The target is a cysteine-rich CPCC domain-containing protein from Gammaproteobacteria.

Target sequence: MFSVIRNLFKRKPMWYSPEDPTPRVKCECCEYISIAESGNYLICPVCFWEDEGTGWELDEPSGANHGLTIRQGRENFHKYGASESKMVKNVISVEERNNYEYRPDENTL

Starting nanobody, numbered sequentially along its chain: QLQLVESGGGLVQAGGSMRLSCAASRNVEIVQYGWHRQAPGKQRELVAKIIDDIIEYADSVKGRFTISRDNTKNTVYLQMNSLKVEDTAVYYCAAYELDTNQTYWGQGTQVTVSS

Computed backbone of the complex, before any changes:
């Protein structure tokens, strides 16, 4: 019984979660391409959202984000600059966001 | 590079207690510590995390496990009480370092709960 899911359980090197930290995955909260891989609890440096992987609905509470939904995190990001107002001190500056690609969902009017 | 050194794992009887420790190798600003676990054939799951005074637990461990940190020792702890056979897993500590904006993981420590 070998599946793609089993391959996702390989241990990473001791000191570094992704071997290549280059941002390649969209953070669903701030919509920047800001994290290196999906589903490994990496924290977005732009908004401090902790990634639990793909397939989450906008209104599904996230245990890794203190019960926040993606919709709530997006609202907080626009209002405060982070997924929660308490996390503003832990994120990069607005100027540093220019180091990342912004890729919002297409039907946002 | 930041290294995380876990200790305290091993074999314990159901109903028993165990304390895990995880120390960071350098005196750096760690914003968030977490404990995760992976049982055989299962996905890795968040067990507990701590950032400032905000603490979160998985529902399966609430009331039995306690996370704490000592910033003077750059160490995070997981006190595990009322252990159950289903708590058997490899436990990993994680730390998010502010200066690098990166998460670091320990190598894992085995916790085995016998009936």
């Amino acid at each position: 019984m070998f599946s793609v899911i089993r391959n996702l359980f390989k241990r990473k090197p001791m000191w570094y979660s992704p071997e290549d930290p280059t941002p390649r995955v969209k953070c669903e909260c701030c919509e920047y391409i800001s994290i290196a891989e999906s589903g490994n609890y990496l924290i977005c440096p732009v908004c401090f959202w902790e990634d639990e992987g793909t397939g989450w609905e906008l209104d599904e509470p996230s245990g890794a984000n203190h019960g926040l939904t993606i919709r709530q995190g997006r609202e907080n990001f626009h209002k405060y600059g982070a997924s929660e107002s308490k996390m503003v001190k832990n994120v990069i500056s607005v100027e540093e966001r220019n180091n990342y690609e912004y890729r919002p969902d297409e039907n946002t009017l | 590079q930041l290294q995380l050194v876990e200790s305290g794992g091993g074999l314990v009887q159901a109903g028993g207690s165990m304390r895990l420790s995880c120390a960071a190798s350098r005196n750096v600003e760690i914003v968030q510590y977490g404990w995760h676990r992976q049982a055989p054939g299962k996905q890795r799951e968040l067990v507990a995390k701590i950032i400032d005074d905000i603490i979160e637990y998985a529902d399966s461990v609430k009331g039995r496990f306690t996370i704490s940190r000592d910033n003077t020792k750059n160490t995070v702890y997981l006190q595990m009480n009322s252990l159950k056979v289903e708590d058997t897993a490899v436990y990993y500590c994680a730390a998010y370092e502010l200066d690098t904006n990166q998460t670091y993981w320990g190598q894992g420590t085995q916790v085995t709960v016998s009936s």

All structures and binding outcomes here are computed predictions, not laboratory measurements.

## Round 1: positions 96, 102 and 104

In the predictions, mutating Tyr96 to Arg, Gln102 to Arg and Tyr104 to Asp appears to compromise binding severely. In the binder's original CDR3 loop, Tyr96 rests against target Ile43 and Phe48, while Gln102 and Tyr104 meet target Tyr16. The mutant has no reliable pose, but a charge beside that hydrophobic pair is plausibly costly. The starting sequence remains the working design.

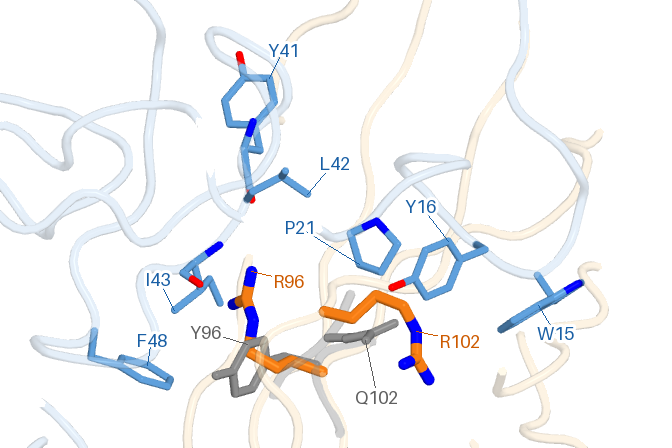
Tyr96 to Arg and Gln102 to Arg, overlaid on the earlier pose near target Tyr16, Ile43 and Phe48, with old side chains gray, new ones orange and target residues blue. Only one of the repeated predictions is pictured each time, with dashes for its possible hydrogen bonds; the text goes by what most predictions agree on, which may be fewer bonds.

## Round 2: positions 54, 96 and 104

The computed result for Ile54 to Tyr, Tyr96 to Phe and Tyr104 to Val is greatly impaired binding. Ile54, in CDR2, originally touches target His66, and the mutant cannot be placed with confidence. Phe keeps the ring at 96, so the cause may be its missing hydroxyl or either companion mutation.

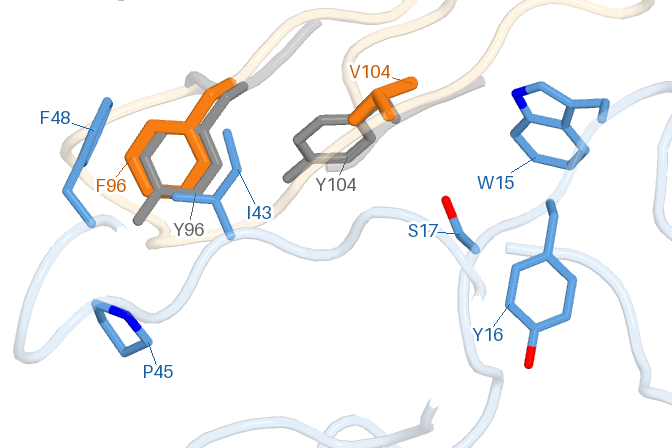
Tyr96 to Phe and Tyr104 to Val, with target Tyr16, Ile43 and Phe48.

## Round 3: positions 52, 54 and 98

After Asp52 to Lys, Ile54 to Thr and Leu98 to Ile, the binder is predicted to show a large loss in affinity. Asp52 in CDR2 forms a salt bridge with target Lys89, and Leu98 in CDR3 touches target Asn90. The new contacts are uncertain, but Lys52 could turn attraction into repulsion.

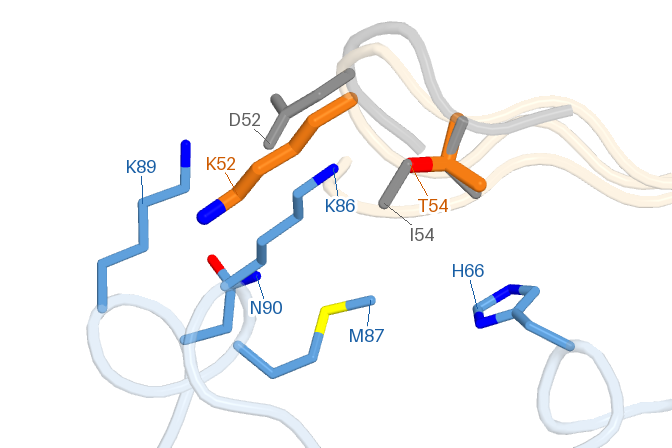
Asp52 to Lys and Ile54 to Thr, overlaid on the earlier pose near target His66 and Lys89.

## Round 4: positions 52 and 103

The mutant with Asp52 to Asn and Thr103 to Arg is expected to bind far less tightly than the working design. In CDR3, Thr103 only grazes the target, whereas Arg103 reaches its Tyr41 backbone and Ile43 and pairs with its Glu50. Asn52 hydrogen-bonds to target Asn90 but gives up the salt bridge, and binder Arg44 loses its hydrogen bond to target Asn40. The new contacts apparently do not repay the losses.

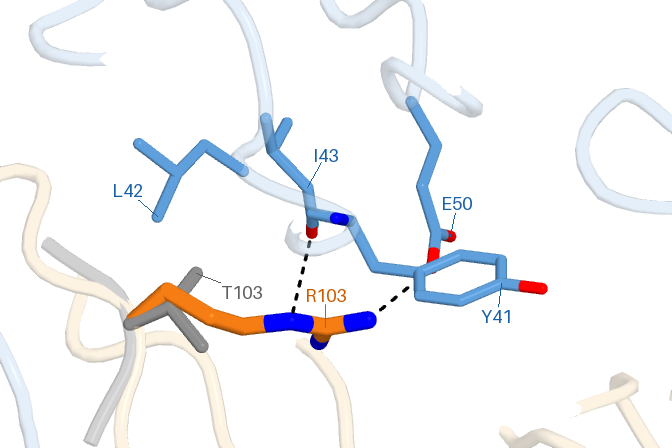
Thr103 to Arg, with target Tyr41, Ile43 and Glu50.

## Round 5: positions 31, 54 and 96

As modelled, Val31 to Asn, Ile54 to Gln and Tyr96 to Met appear to weaken binding sharply. Val31, in CDR1, shares target Phe48 with binder Tyr96 and also touches target Asn90. No dependable pose emerges, though a polar amide and a missing ring may leave Phe48 poorly covered.

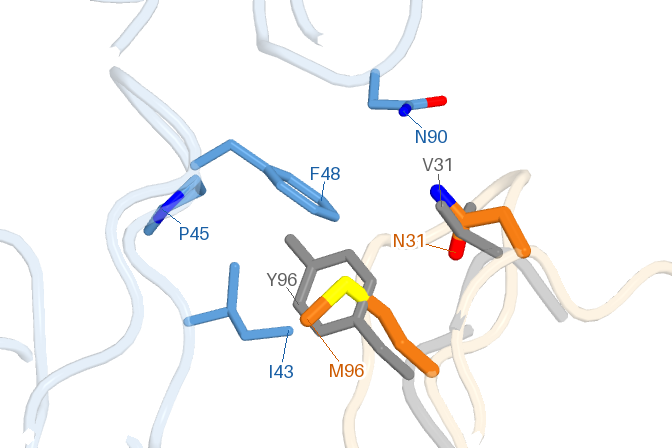
Tyr96 to Met and Val31 to Asn, overlaid on the earlier pose near target Ile43, Phe48 and Asn90.

## Round 6: positions 56 and 104

The prediction for Glu56 to Asn and Tyr104 to Phe is essentially unaltered binding. In CDR2, Asn56 keeps the contact with target His66 and adds a hydrogen bond to the backbone of target Gly63. Phe104 loses the contact with target Tyr16. These changes may cancel or simply matter little, and neither is kept.

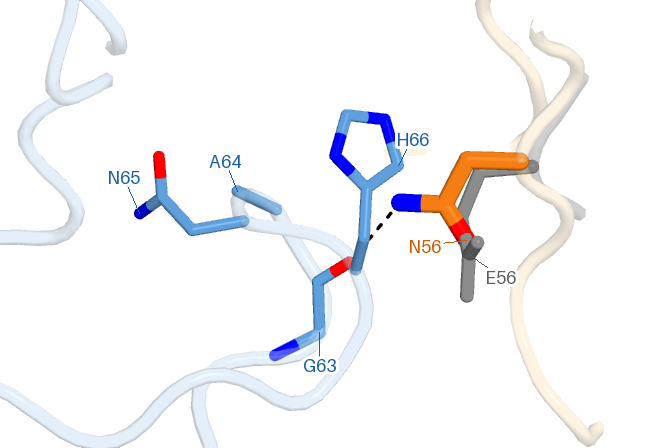
Glu56 to Asn, with target Gly63 and His66.

## Round 7: positions 98 and 102

After Leu98 to Thr and Gln102 to Val, predicted affinity falls far below that of the working design. The mutant's placement is unresolved. However, the Val side chain cannot reproduce the hydrogen bond from Gln102 to target Tyr16, and Thr may be too short to replace Leu98 against target Asn90.

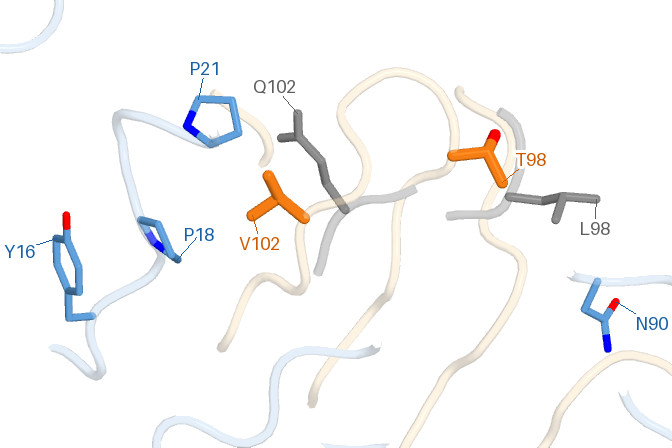
Gln102 to Val and Leu98 to Thr, with target Tyr16 and Asn90.

## Round 8: positions 96 and 104

The mutant carrying Tyr96 to Ile and Tyr104 to His is predicted to bind much more weakly. It yields no trustworthy pose. Ile is hydrophobic but may fit target Ile43 and Phe48 less well than a flat ring, and His104 may also disturb the contact with target Tyr16.

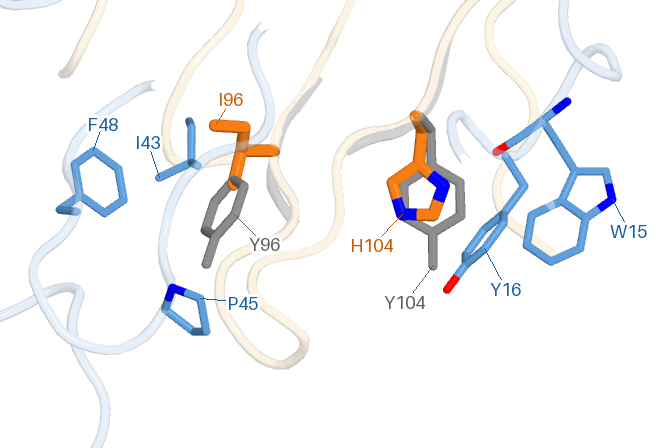
Tyr96 to Ile and Tyr104 to His, overlaid on the earlier pose near target Tyr16, Ile43 and Phe48.

## Round 9: positions 31 and 103

In the calculations, Val31 to Lys with Thr103 to Leu appears to damage binding badly. With no settled pose, the reasons are tentative: Lys brings a charge to where Val31 meets target Phe48, and Leu adds bulk where Thr103 skims target Tyr41, Leu42 and Ile43.

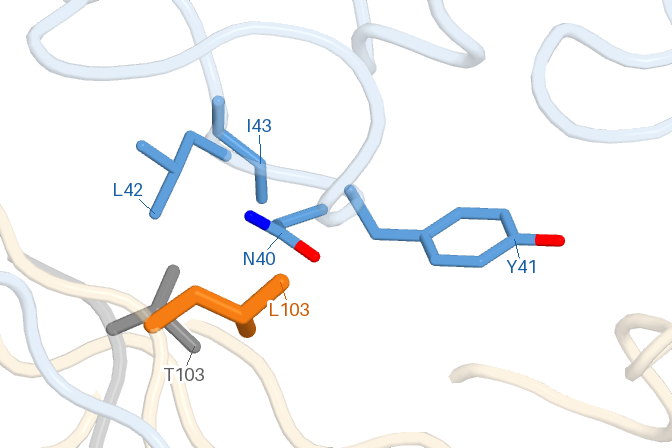
Thr103 to Leu, with target Tyr41, Leu42 and Ile43.

## Round 10: positions 52, 54 and 96

The modelled outcome of Asp52 to Gln, Ile54 to Tyr and Tyr96 to Met is much poorer binding. The mutations remove the charge facing target Lys89, enlarge the side chain at target His66 and take a ring away from target Phe48. The resulting geometry is uncertain, and any of these could contribute.

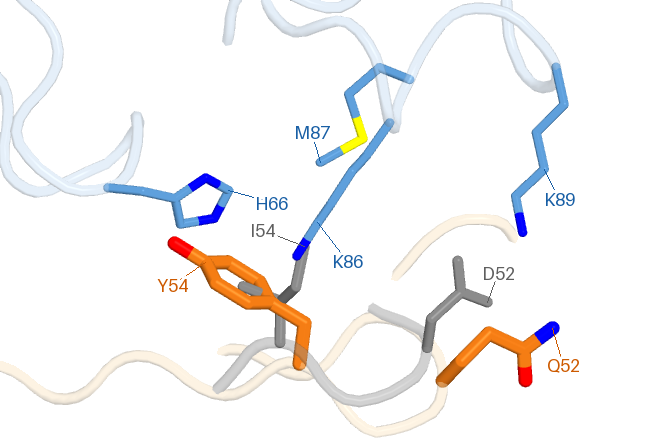
Ile54 to Tyr and Asp52 to Gln, overlaid on the earlier pose near target His66 and Lys89.

## Round 11: positions 56 and 102

After Glu56 to Phe and Gln102 to Arg, the binder is predicted to gain affinity over the working design. Position 56 shifts its contact from target His66 to Gly63, where the lack of a side chain may let a ring lie close. Position 102 trades its hydrogen bond to target Tyr16 for one to the backbone of target Pro18, plausibly through Arg's longer reach.

Either mutation could supply the gain, and both enter the working design. Arg102 also appears in round 1, which suggests that its companions drive that loss.

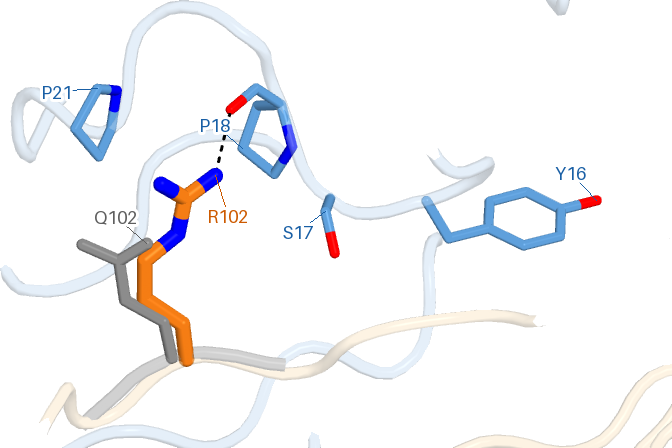
Gln102 to Arg, with target Tyr16, Pro18 and Pro21.

## Round 12: positions 31 and 96

The mutant with Val31 to Asn and Tyr96 to Lys is expected to bind far more weakly than the new working design. Both original residues lean on target Phe48. Their replacements cannot be located reliably, but an amide and a charge seem poor partners for this nonpolar surface.

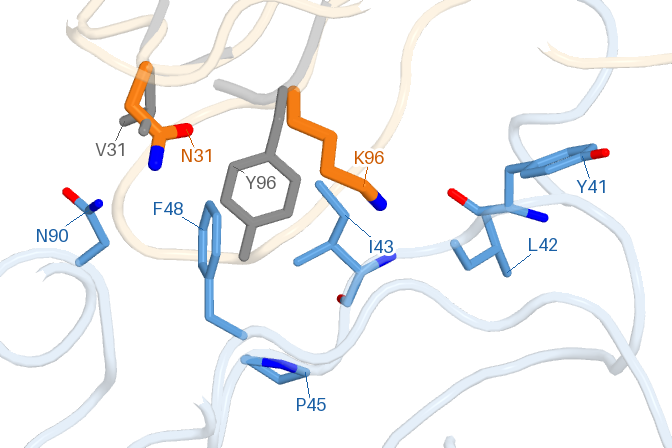
Tyr96 to Lys and Val31 to Asn, overlaid on the earlier pose near target Ile43, Phe48 and Asn90.

## Round 13: positions 52, 53 and 96

As computed, Asp52 to Asn, Asp53 to His and Tyr96 to Gly appear to undermine binding severely. No convincing pose results. Asp53 in CDR2 only brushes target Lys86, so likelier causes are the missing charge opposite target Lys89 and the gap Gly would leave at target Ile43 and Phe48.

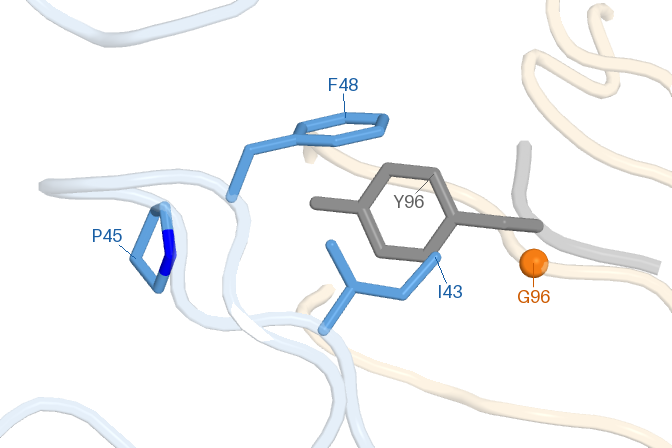
Tyr96 to Gly, with target Ile43, Pro45 and Phe48.

## Round 14: positions 32 and 102

The prediction for Gln32 to Ser and Arg102 to Ile is impaired binding. Gln32, in CDR1, hydrogen-bonds to target Glu50, as Arg102 does to the backbone of target Pro18. Both replacements hardly reach the target, probably because Ser is too short and Ile has no side-chain donor.

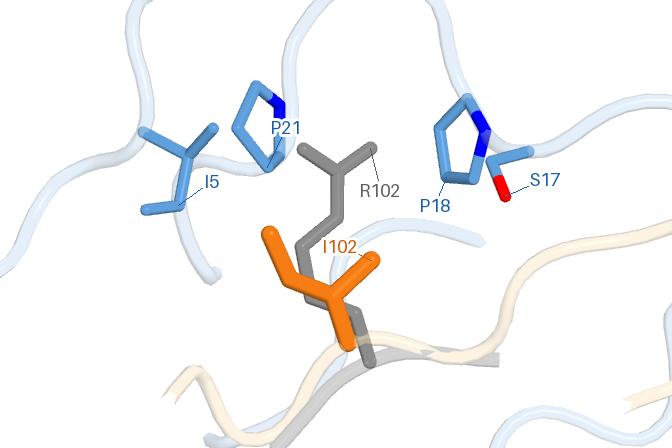
Arg102 to Ile, with target Ser17, Pro18 and Pro21.

## Round 15: positions 32 and 54

After Gln32 to Tyr and Ile54 to Gln, predicted affinity is about level with the working design. Tyr32 preserves the hydrogen bond to target Glu50 and lies against target Ile43, while Gln54 lets go of target His66. A gain may offset a loss, or both positions may be tolerant. Neither mutation is carried forward.

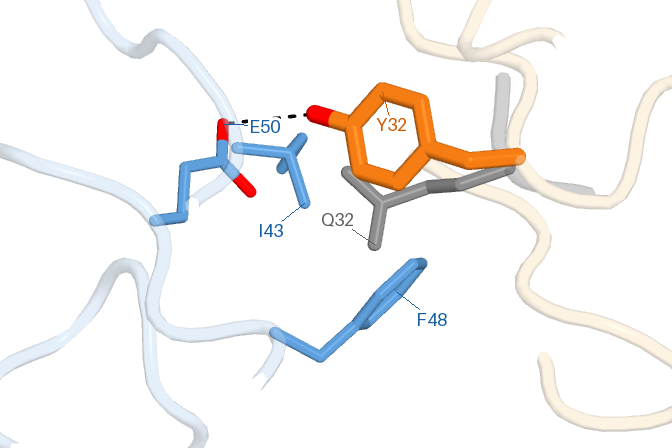
Gln32 to Tyr, with target Ile43, Phe48 and Glu50.

## Round 16: positions 51, 101 and 104

The mutant combining Ile51 to Val, Asn101 to Gln and Tyr104 to Ala is expected to bind more tightly than the working design. Val51 in CDR2 still meets target Phe48 and Met87, and Gln101 in CDR3 still meets target Pro45. Tyr104 by now only grazes target Ser17, whereas Ala104 sits against target Tyr16.

Binder Leu2 and Glu97 also gain contacts with that tyrosine as Trp105 leaves it, and binder Gln1 reaches target Trp15. The smaller Ala may let this target loop settle closer, although its effect is not isolated. All three mutations join the working design.

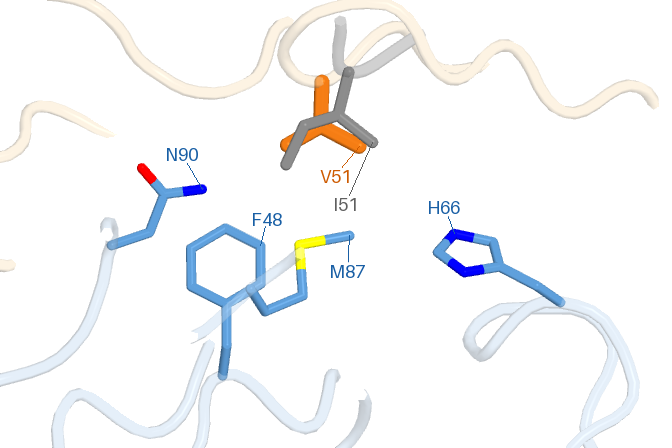
Ile51 to Val, with target Phe48 and Met87.

## Round 17: positions 56 and 101

In the predictions, Phe56 to Gln with Gln101 to Val appears to reduce binding greatly. Val101 keeps the contact with target Pro45, and Gln56 replaces ring packing with hydrogen bonds to the target backbone at Gly63 and His66. However, binder Lys49 loses its hold on His66, and binder Asp52 its hydrogen bond to target Asn90. These indirect losses may outweigh the new bonds.

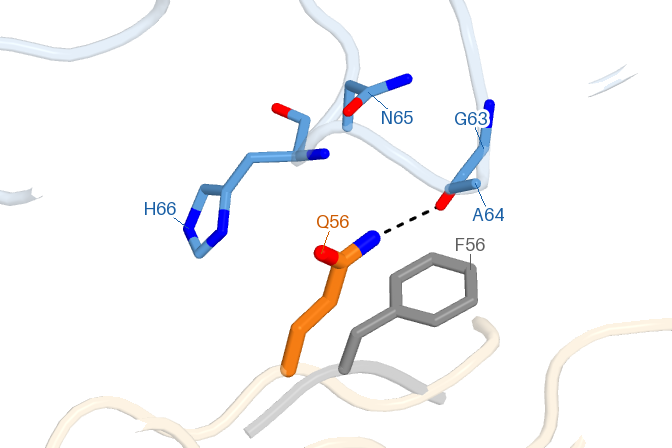
Phe56 to Gln, with target Gly63 and His66.

## Round 18: positions 56 and 103

The computed outcome of Phe56 to Asn and Thr103 to Phe is heavily impaired binding. In the working design, Phe56 rests on target Gly63 and Thr103 pairs backbone to backbone with target Ser17. The mutant has no clear pose. Since Asn56 is tolerated in round 6, crowding by Phe103 is a reasonable suspect, though losing the ring at 56 may contribute.

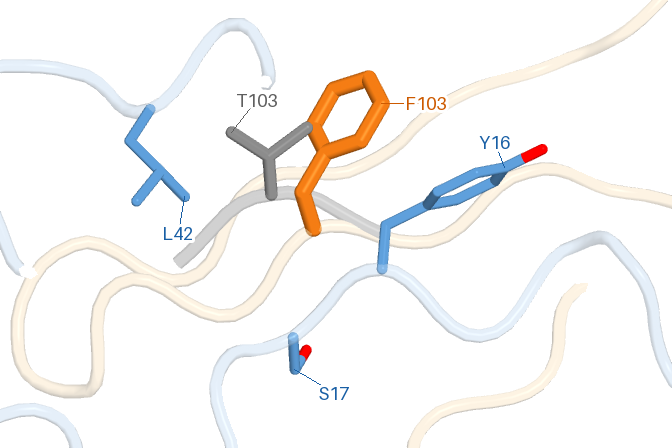
Thr103 to Phe, with target Tyr16, Ser17 and Leu42.

## The final design

The best design comes from round 16 and is predicted to bind far better than the start. It carries Ile51 to Val, Glu56 to Phe, Asn101 to Gln, Gln102 to Arg and Tyr104 to Ala.

Final sequence: QLQLVESGGGLVQAGGSMRLSCAASRNVEIVQYGWHRQAPGKQRELVAKIVDDIIFYADSVKGRFTISRDNTKNTVYLQMNSLKVEDTAVYYCAAYELDTQRTAWGQGTQVTVSS

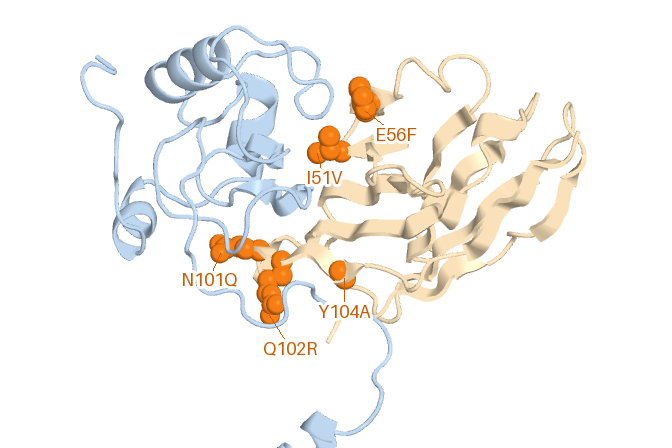
The final complex, with the target pale blue, the binder pale orange and side chains that differ from the start as orange spheres.

## What this target wants

Because mutations always come in groups, preferences at single positions are inferences. The predictions favor hydrophobic cover for target Phe48 from binder Val31, Val51 and Tyr96. They also favor an acid at binder position 52 facing target Lys89, and a long hydrogen-bond donor, Gln or Tyr, at 32 facing target Glu50. Binder Lys49 pairs with that same glutamate, and framework residues His36, Arg44 and Leu46 hold target Tyr41, but these positions go untested.

Along the target's loops, the favored binder has Phe56 against target Gly63, Arg102 donating hydrogen bonds to the target backbone at Pro18 and Glu19, and a small Ala104 beside target Tyr16.

The predictions argue against replacing binder Tyr96 or Leu98, removing the negative charge at 52, making 31 polar, placing a branched hydrophobic residue at 102 or enlarging Thr103. They also disfavor new hydrogen bonds that come at the expense of established contacts.